Designing an antibody Fv against an antibiotic biosynthesis monooxygenase

This site on the antibiotic biosynthesis monooxygenase from Thermodesulfobacteriota poses a mixed chemical problem. Hydrophobic side chains lie among charged residues and exposed backbone, so a binder has to cover greasy surface while making up for the water it strips from polar groups.

Target sequence: MGKIAVVATMIAKPGKEDALKQELLGLIEPSRADEGCLKYHLHQDQADPTVFVFYENWESKELLDAHLAQPHLKAFGEKAGELLAEPFGVRILDILA

Starting Fv: VH: EVHLVESGGALVKPGGSLKLSCAASGFTEINFQMSWVRQTPDKRLEWVATIEQLFDGIYYPDSVKGQFTISRDNAKNTLYLQMSSLKSEDTAMYYCSIYQFGSHLYWGQGTSVTVSS VL: DVLMTQTPLSLPVSLGDQASISCKSSQSLQISNGTNRLEWYLQKPGQSPKLLVYKASNRASGVPDRFSGSGSGTDFTLKISRVEAEDLGTYYCFQLSYDSLAFGGGTKLEIK

Here is the predicted structure of the unmutated complex.
Amino acid sequence: MGKIAVVATMIAKPGKEDALKQELLGLIEPSRADEGCLKYHLHQDQADPTVFVFYENWESKELLDAHLAQPHLKAFGEKAGELLAEPFGVRILDILA
Amino acid sequence: EVHLVESGGALVKPGGSLKLSCAASGFTEINFQMSWVRQTPDKRLEWVATIEQLFDGIYYPDSVKGQFTISRDNAKNTLYLQMSSLKSEDTAMYYCSIYQFGSHLYWGQGTSVTVSS
Amino acid sequence: DVLMTQTPLSLPVSLGDQASISCKSSQSLQISNGTNRLEWYLQKPGQSPKLLVYKASNRASGVPDRFSGSGSGTDFTLKISRVEAEDLGTYYCFQLSYDSLAFGGGTKLEIK
């Protein structure tokens, strides 16, 4: 019952890459301030500019769940349909090393 | 493996209401979309409603907006479709479906709705 | 919303024939890396639709190599090189957006 890693993958609609980037960058400071956030890094794929990846570490699954319910995540959720080509993927991982 | 079982289909008179259910199991992703898709007697497939798991985004085509309400009970892993003011053109086989990132649609067996006087 | 137009609506064939089904979308389905978000499904009588092809040209697991998908942008084709009895049924093209689903009108593959 310990620390976890999260990999979240988001794909922008064609032509929405810059808009998605700005929205995701806006999540950084509020998310790093959420209780239990240990790492919260946003990446853009070098070969495919529509692909964005979060790499995150959280103290626990419970604190990750609390983060996902925060207003800043809900605000993004309201825009997701305009920006994303498909539902984003989330993997929750045990940290092995 | 994803497993979807629809229920609640019935014969209903025009103007009536009906609530469909879809029991879901076997998925392991924390984010996914669940949808209702209907197949009319002429075999056309029509999207009816979608609910997104993590942000509770709800989407409808204009043709059913205000008539159908999609909802979910996470504790029971059950999707619902509340239908009201039913018309003969709502007669169809109603399928539950699920989509997860990087995958494809999984389909249930369907539940039959007939709207007839 | 994306409109999917599928032709023909009915495709009578003899066993062993080649069959070809067209799907056109009102908007490009191609994303920036050249991938096209278009799927093909087969529905046999009394069954739910089953995936044949995803990303326009990739056969799903267990699908015979006589099925091939092609096309990009707004124009897509499913070909069956030698139709067998098990291939009969209704074929649908399909596209998913984050906020909507769109299906082609269907093509019934049937014996002449």

All structures and outcomes here are computed predictions that have not been checked by experiment. Binder residues are marked HC (heavy chain) or LC (light chain), and unmarked residues belong to the target. Numbering runs sequentially along each chain. Each variant is built on and compared with the reference, the best design so far.

1. Q: What does HC I30Y do in CDR-H1? A: It is predicted to strengthen binding, and the variant becomes the reference. HC Ile30 lies against Val90 and Ile92. Tyrosine keeps these contacts, reaches Lys61 and Leu68, hydrogen bonds to Asp65 and pairs its backbone with that of Val90. Its long ring and polar tip seem well suited to bridging strand and helix.

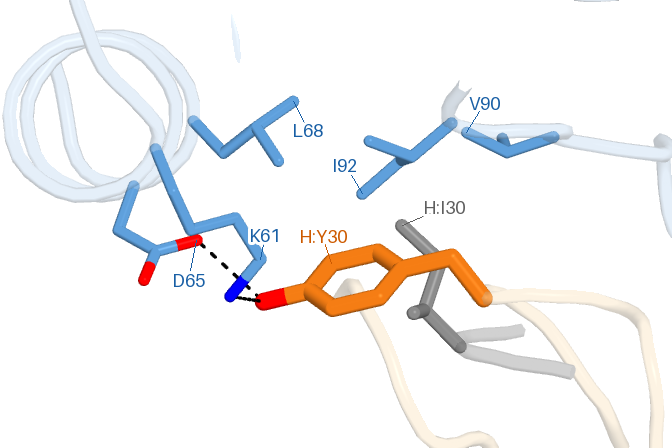
HC I30Y is shown with the old side chain in gray, the new one in orange, and target Lys61, Asp65, Leu68, Val90 and Ile92 in blue. These views use one predicted model apiece and draw its polar contacts as dashes; a bond that most other predictions lack is treated as absent in the text.

2. Q: What happens with HC E29I in CDR-H1 and HC G57I in CDR-H2? A: Predicted binding is greatly reduced. In the reference, HC Glu29 hydrogen bonds to the Val90 backbone and leans on Arg91, while HC Gly57 has no lasting contact. The variant cannot be placed reliably on the target, so its contacts offer no explanation.

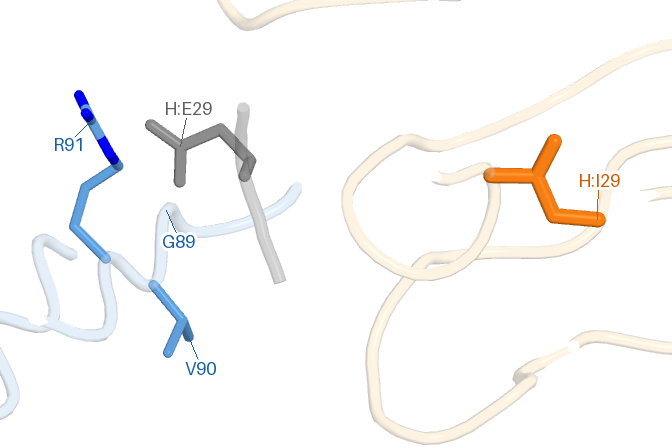
HC E29I is overlaid on the earlier pose, beside Gly89, Val90 and Arg91.

3. Q: How does HC N31L fare in CDR-H1? A: It ranks lower. HC Asn31 touches Phe88 and Val90 and hydrogen bonds to the Phe88 backbone. Leucine keeps only Val90, and HC Glu29 loses Arg91. Although similar in size, leucine lacks the amide that probably secures this loop to the target backbone.

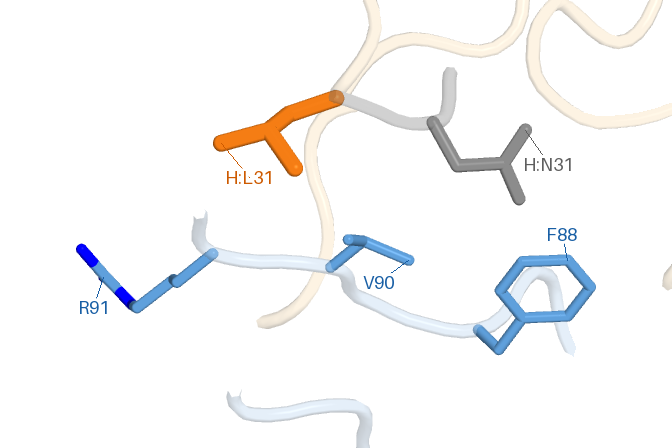
HC N31L appears with Phe88, Val90 and Arg91.

4. Q: What about HC N31R together with LC S97Y in CDR-L3? A: The pair ranks far lower, and no dependable pose emerges. Arginine may be too long for the place HC Asn31 holds beside Phe88, but tyrosine also adds bulk where LC Ser97 only grazes Ala85. Either could be responsible.

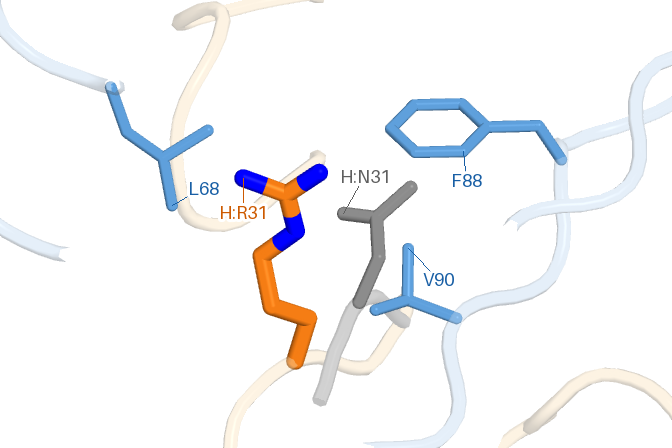
HC N31R appears with Leu68, Phe88 and Val90.

5. Q: What follows from HC N31M with HC F101T in CDR-H3? A: The modelled interaction gets much weaker. Methionine gives up the asparagine's contacts and touches only Gly89. HC Phe101 spans Thr9, Ile11, Glu86, Phe88 and Gly89, whereas threonine keeps just Phe88 and Gly89, adding a hydrogen bond to the Phe88 backbone. HC Glu29 trades its contacts for a salt bridge with Lys61, and HC Tyr99 loses its bond to Glu86. Losing the amide and losing the ring may both matter.

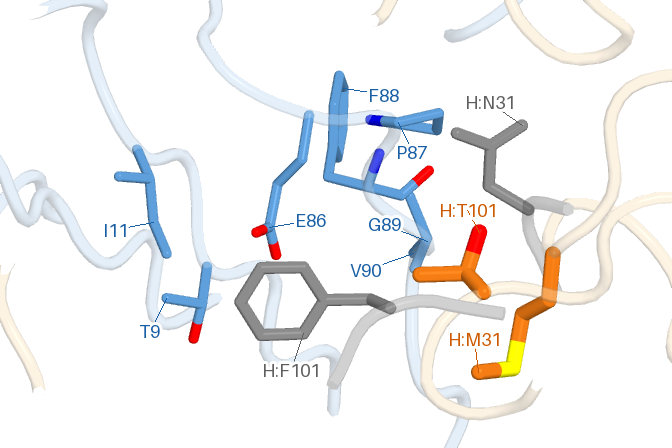
HC F101T and HC N31M appear with Thr9, Ile11 and the stretch from Glu86 to Val90.

6. Q: How do HC Y30N and HC F101H act together? A: They are predicted to weaken binding sharply. Asparagine retains Val90 and Ile92 but loses the helix contacts and backbone pairing. Histidine loses Thr9 while hydrogen bonding to Glu86 and the Pro87 backbone. These new polar contacts apparently cannot replace what the larger rings provide.

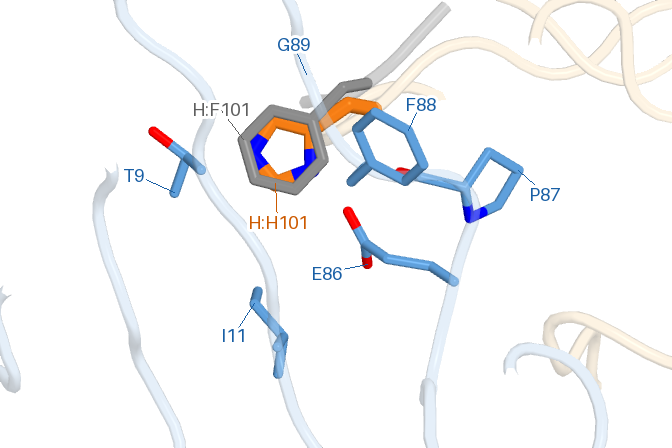
HC F101H appears with Thr9, Ile11 and the stretch from Glu86 to Gly89.

7. Q: What comes of HC E52Q in CDR-H2 with LC N33R in CDR-L1? A: Predicted binding is improved, and both replacements enter the reference. HC Glu52 grazes Phe88, and glutamine grazes Pro87. LC Asn33 rests against Asp48, while arginine only brushes Ala47 and Asp48. These contacts do not explain the gain, though the more positive charge may suit a site bearing Asp48 and Glu86.

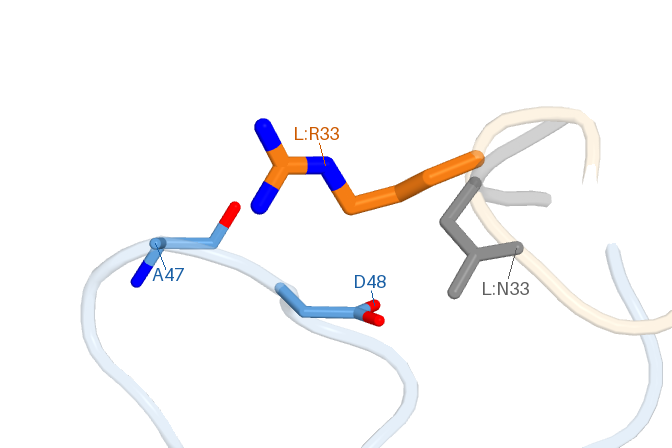
LC N33R appears with Ala47 and Asp48.

8. Q: What is the effect of HC E29L? A: The modelled interaction gets weaker. Leucine still lies against Arg91 but loses the glutamate's contact with Gly89 and its hydrogen bond to the Val90 backbone. That loss seems to outweigh gains elsewhere, including a salt bridge from LC Arg33 to Asp45.

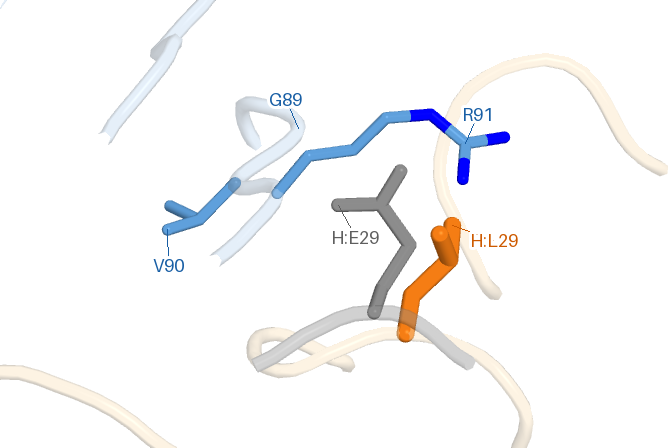
HC E29L appears with Gly89, Val90 and Arg91.

9. Q: How do HC Y30S and HC Q33H fare in CDR-H1? A: This variant ranks lower. Serine preserves the backbone pairing and the contacts with Val90 and Ile92, but cannot reach Lys61, Asp65 or Leu68. Histidine sits more firmly on Pro87 than glutamine does, which apparently does not compensate.

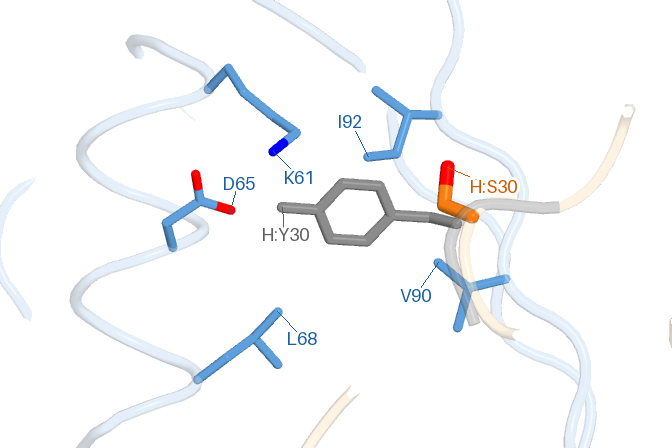
HC Y30S appears with Lys61, Asp65, Leu68, Val90 and Ile92.

10. Q: What does LC I31V do in CDR-L1? A: Predicted binding is essentially unchanged, and the reference keeps isoleucine. Both side chains touch Ala85, so the extra carbon seems to contribute little.

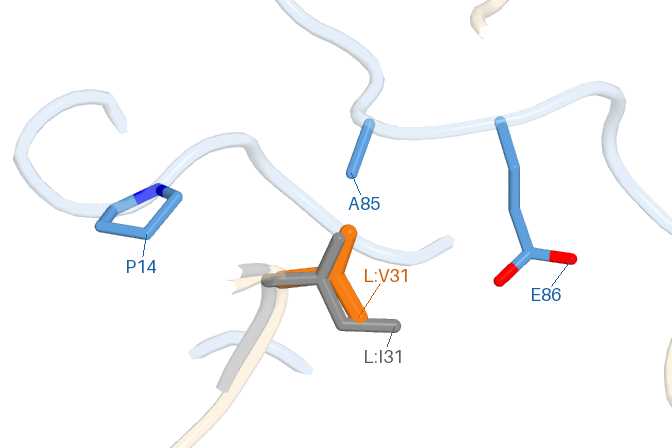
LC I31V appears with Pro14, Ala85 and Glu86.

11. Q: What does HC E29I do alone? A: It is predicted to weaken binding greatly. Isoleucine holds none of the glutamate's contacts with Gly89, Val90 and Arg91. HC Tyr30 also lets go of Val90, and HC Asn31 loses its bond to the Phe88 backbone. Branching next to the backbone may disturb the loop, which would explain why isoleucine costs more than leucine. This replacement could also account for variant 2.

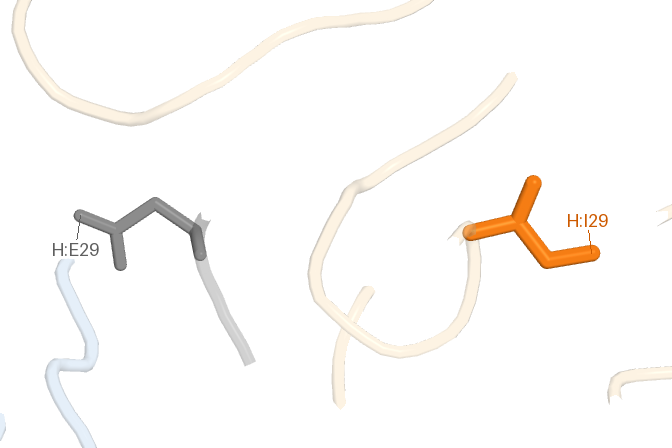
HC E29I is shown with the old binder overlaid on the new pose.

12. Q: What happens when HC Y30S accompanies LC Q30V in CDR-L1? A: Predicted binding is reduced. Serine again keeps the strand contacts and gives up the helix, while glutamine and valine alike only skim Pro14. The resemblance to variant 9 points to the missing tyrosine as the likelier cause.

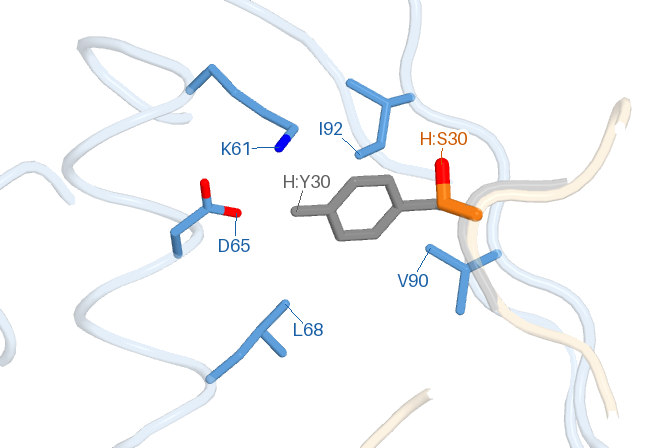
HC Y30S is drawn beside Lys61, Asp65, Leu68, Val90 and Ile92.

13. Q: What happens when HC F55L in CDR-H2 accompanies LC Q30V? A: The modelled interaction gets stronger, and both replacements are carried forward. Like phenylalanine, leucine meets Leu73, Phe76, Gly77 and Phe88, and LC Val30 remains at the fringe near Pro14. HC Gln33 gains Pro87 and LC Tyr98 gains Phe88, while HC Glu29 loses Gly89 and LC Ile31 loses Ala85. Variant 12 shows the same shifts, so they do not explain the result. Leucine may fit this hydrophobic patch more comfortably, but neither replacement is tested alone.

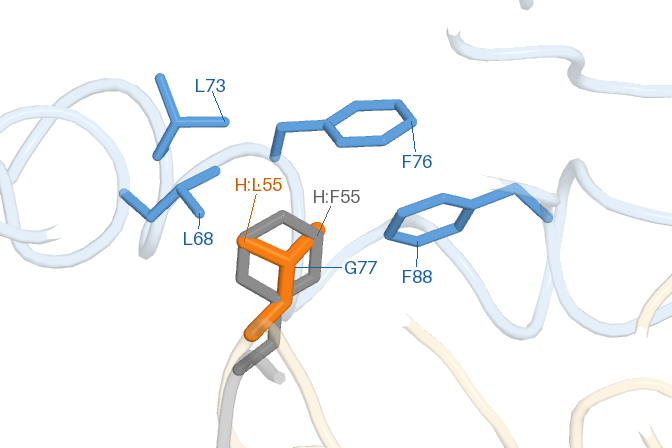
HC F55L appears with Leu68, Leu73, Phe76, Gly77 and Phe88.

14. Q: How does HC Y30N fare by itself? A: It ranks lower. In this reference, HC Tyr30 hydrogen bonds to Lys61 and Asp65. Asparagine keeps the strand contacts and adds a bond to the Ile92 backbone, but loses the helix. Polarity without reach appears insufficient.

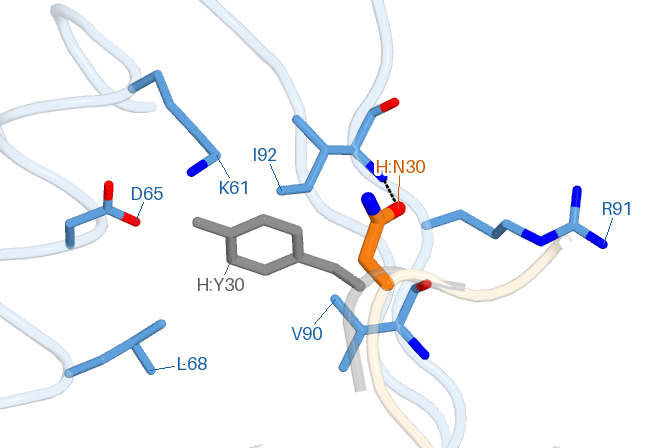
HC Y30N appears with Lys61, Asp65, Leu68 and the stretch from Val90 to Ile92.

15. Q: What results from HC Y30F with HC D56Y in CDR-H2? A: Predicted binding is greatly reduced. Phenylalanine, lacking the hydroxyl, loses the bonds to Lys61 and Asp65 and the pairing with Val90, keeping only Ile92. The salt bridge from HC Asp56 to Lys74 disappears, and the new tyrosine finds no stable partner. HC Glu29 also loses its hold, and HC Leu55 leaves Leu73. Both lost polar groups plausibly matter, but their shares cannot be separated.

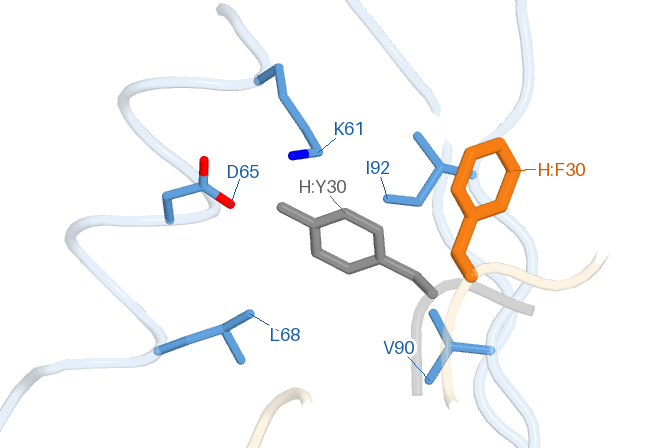
HC Y30F appears with Lys61, Asp65, Leu68, Val90 and Ile92.

The best design overall is variant 13, which carries HC I30Y, HC E52Q, HC F55L, LC Q30V and LC N33R. It ranks far higher than the starting Fv, and its interface is predicted with confidence.

Final Fv: VH: EVHLVESGGALVKPGGSLKLSCAASGFTEYNFQMSWVRQTPDKRLEWVATIQQLLDGIYYPDSVKGQFTISRDNAKNTLYLQMSSLKSEDTAMYYCSIYQFGSHLYWGQGTSVTVSS VL: DVLMTQTPLSLPVSLGDQASISCKSSQSLVISRGTNRLEWYLQKPGQSPKLLVYKASNRASGVPDRFSGSGSGTDFTLKISRVEAEDLGTYYCFQLSYDSLAFGGGTKLEIK

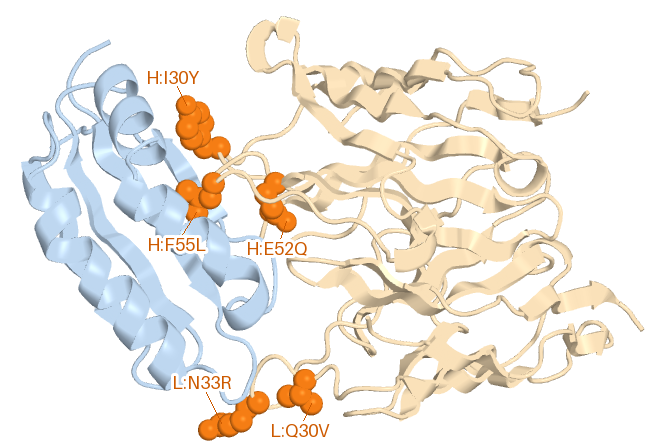
The final complex is shown with the target in pale blue, the binder in pale orange and the side chains that differ from the start as orange spheres.

The predictions favor a binder whose CDR-H1 follows the target backbone from Phe88 to Ile92. They prefer HC Glu29 and HC Asn31, which hydrogen bond to that backbone, and HC Tyr30, whose ring and hydroxyl also reach Lys61 and Asp65. Hydrophobic contact comes from HC Leu54 and HC Leu55 around Phe88 and the helices, and from the ring of HC Phe101 over Thr9 and Ile11. HC Asp56 pairs with Lys74. HC Tyr99 bonds to Glu86 and LC Tyr98 covers the surface around Leu84 and Pro87, although neither position is varied.

The predictions disfavor aliphatic replacements at HC 29 and HC 31, especially isoleucine at HC 29, and short side chains at HC 30. On the less certain evidence of paired replacements, they also argue against removing the HC Tyr30 hydroxyl or the HC Asp56 charge, and against a smaller polar residue at HC 101.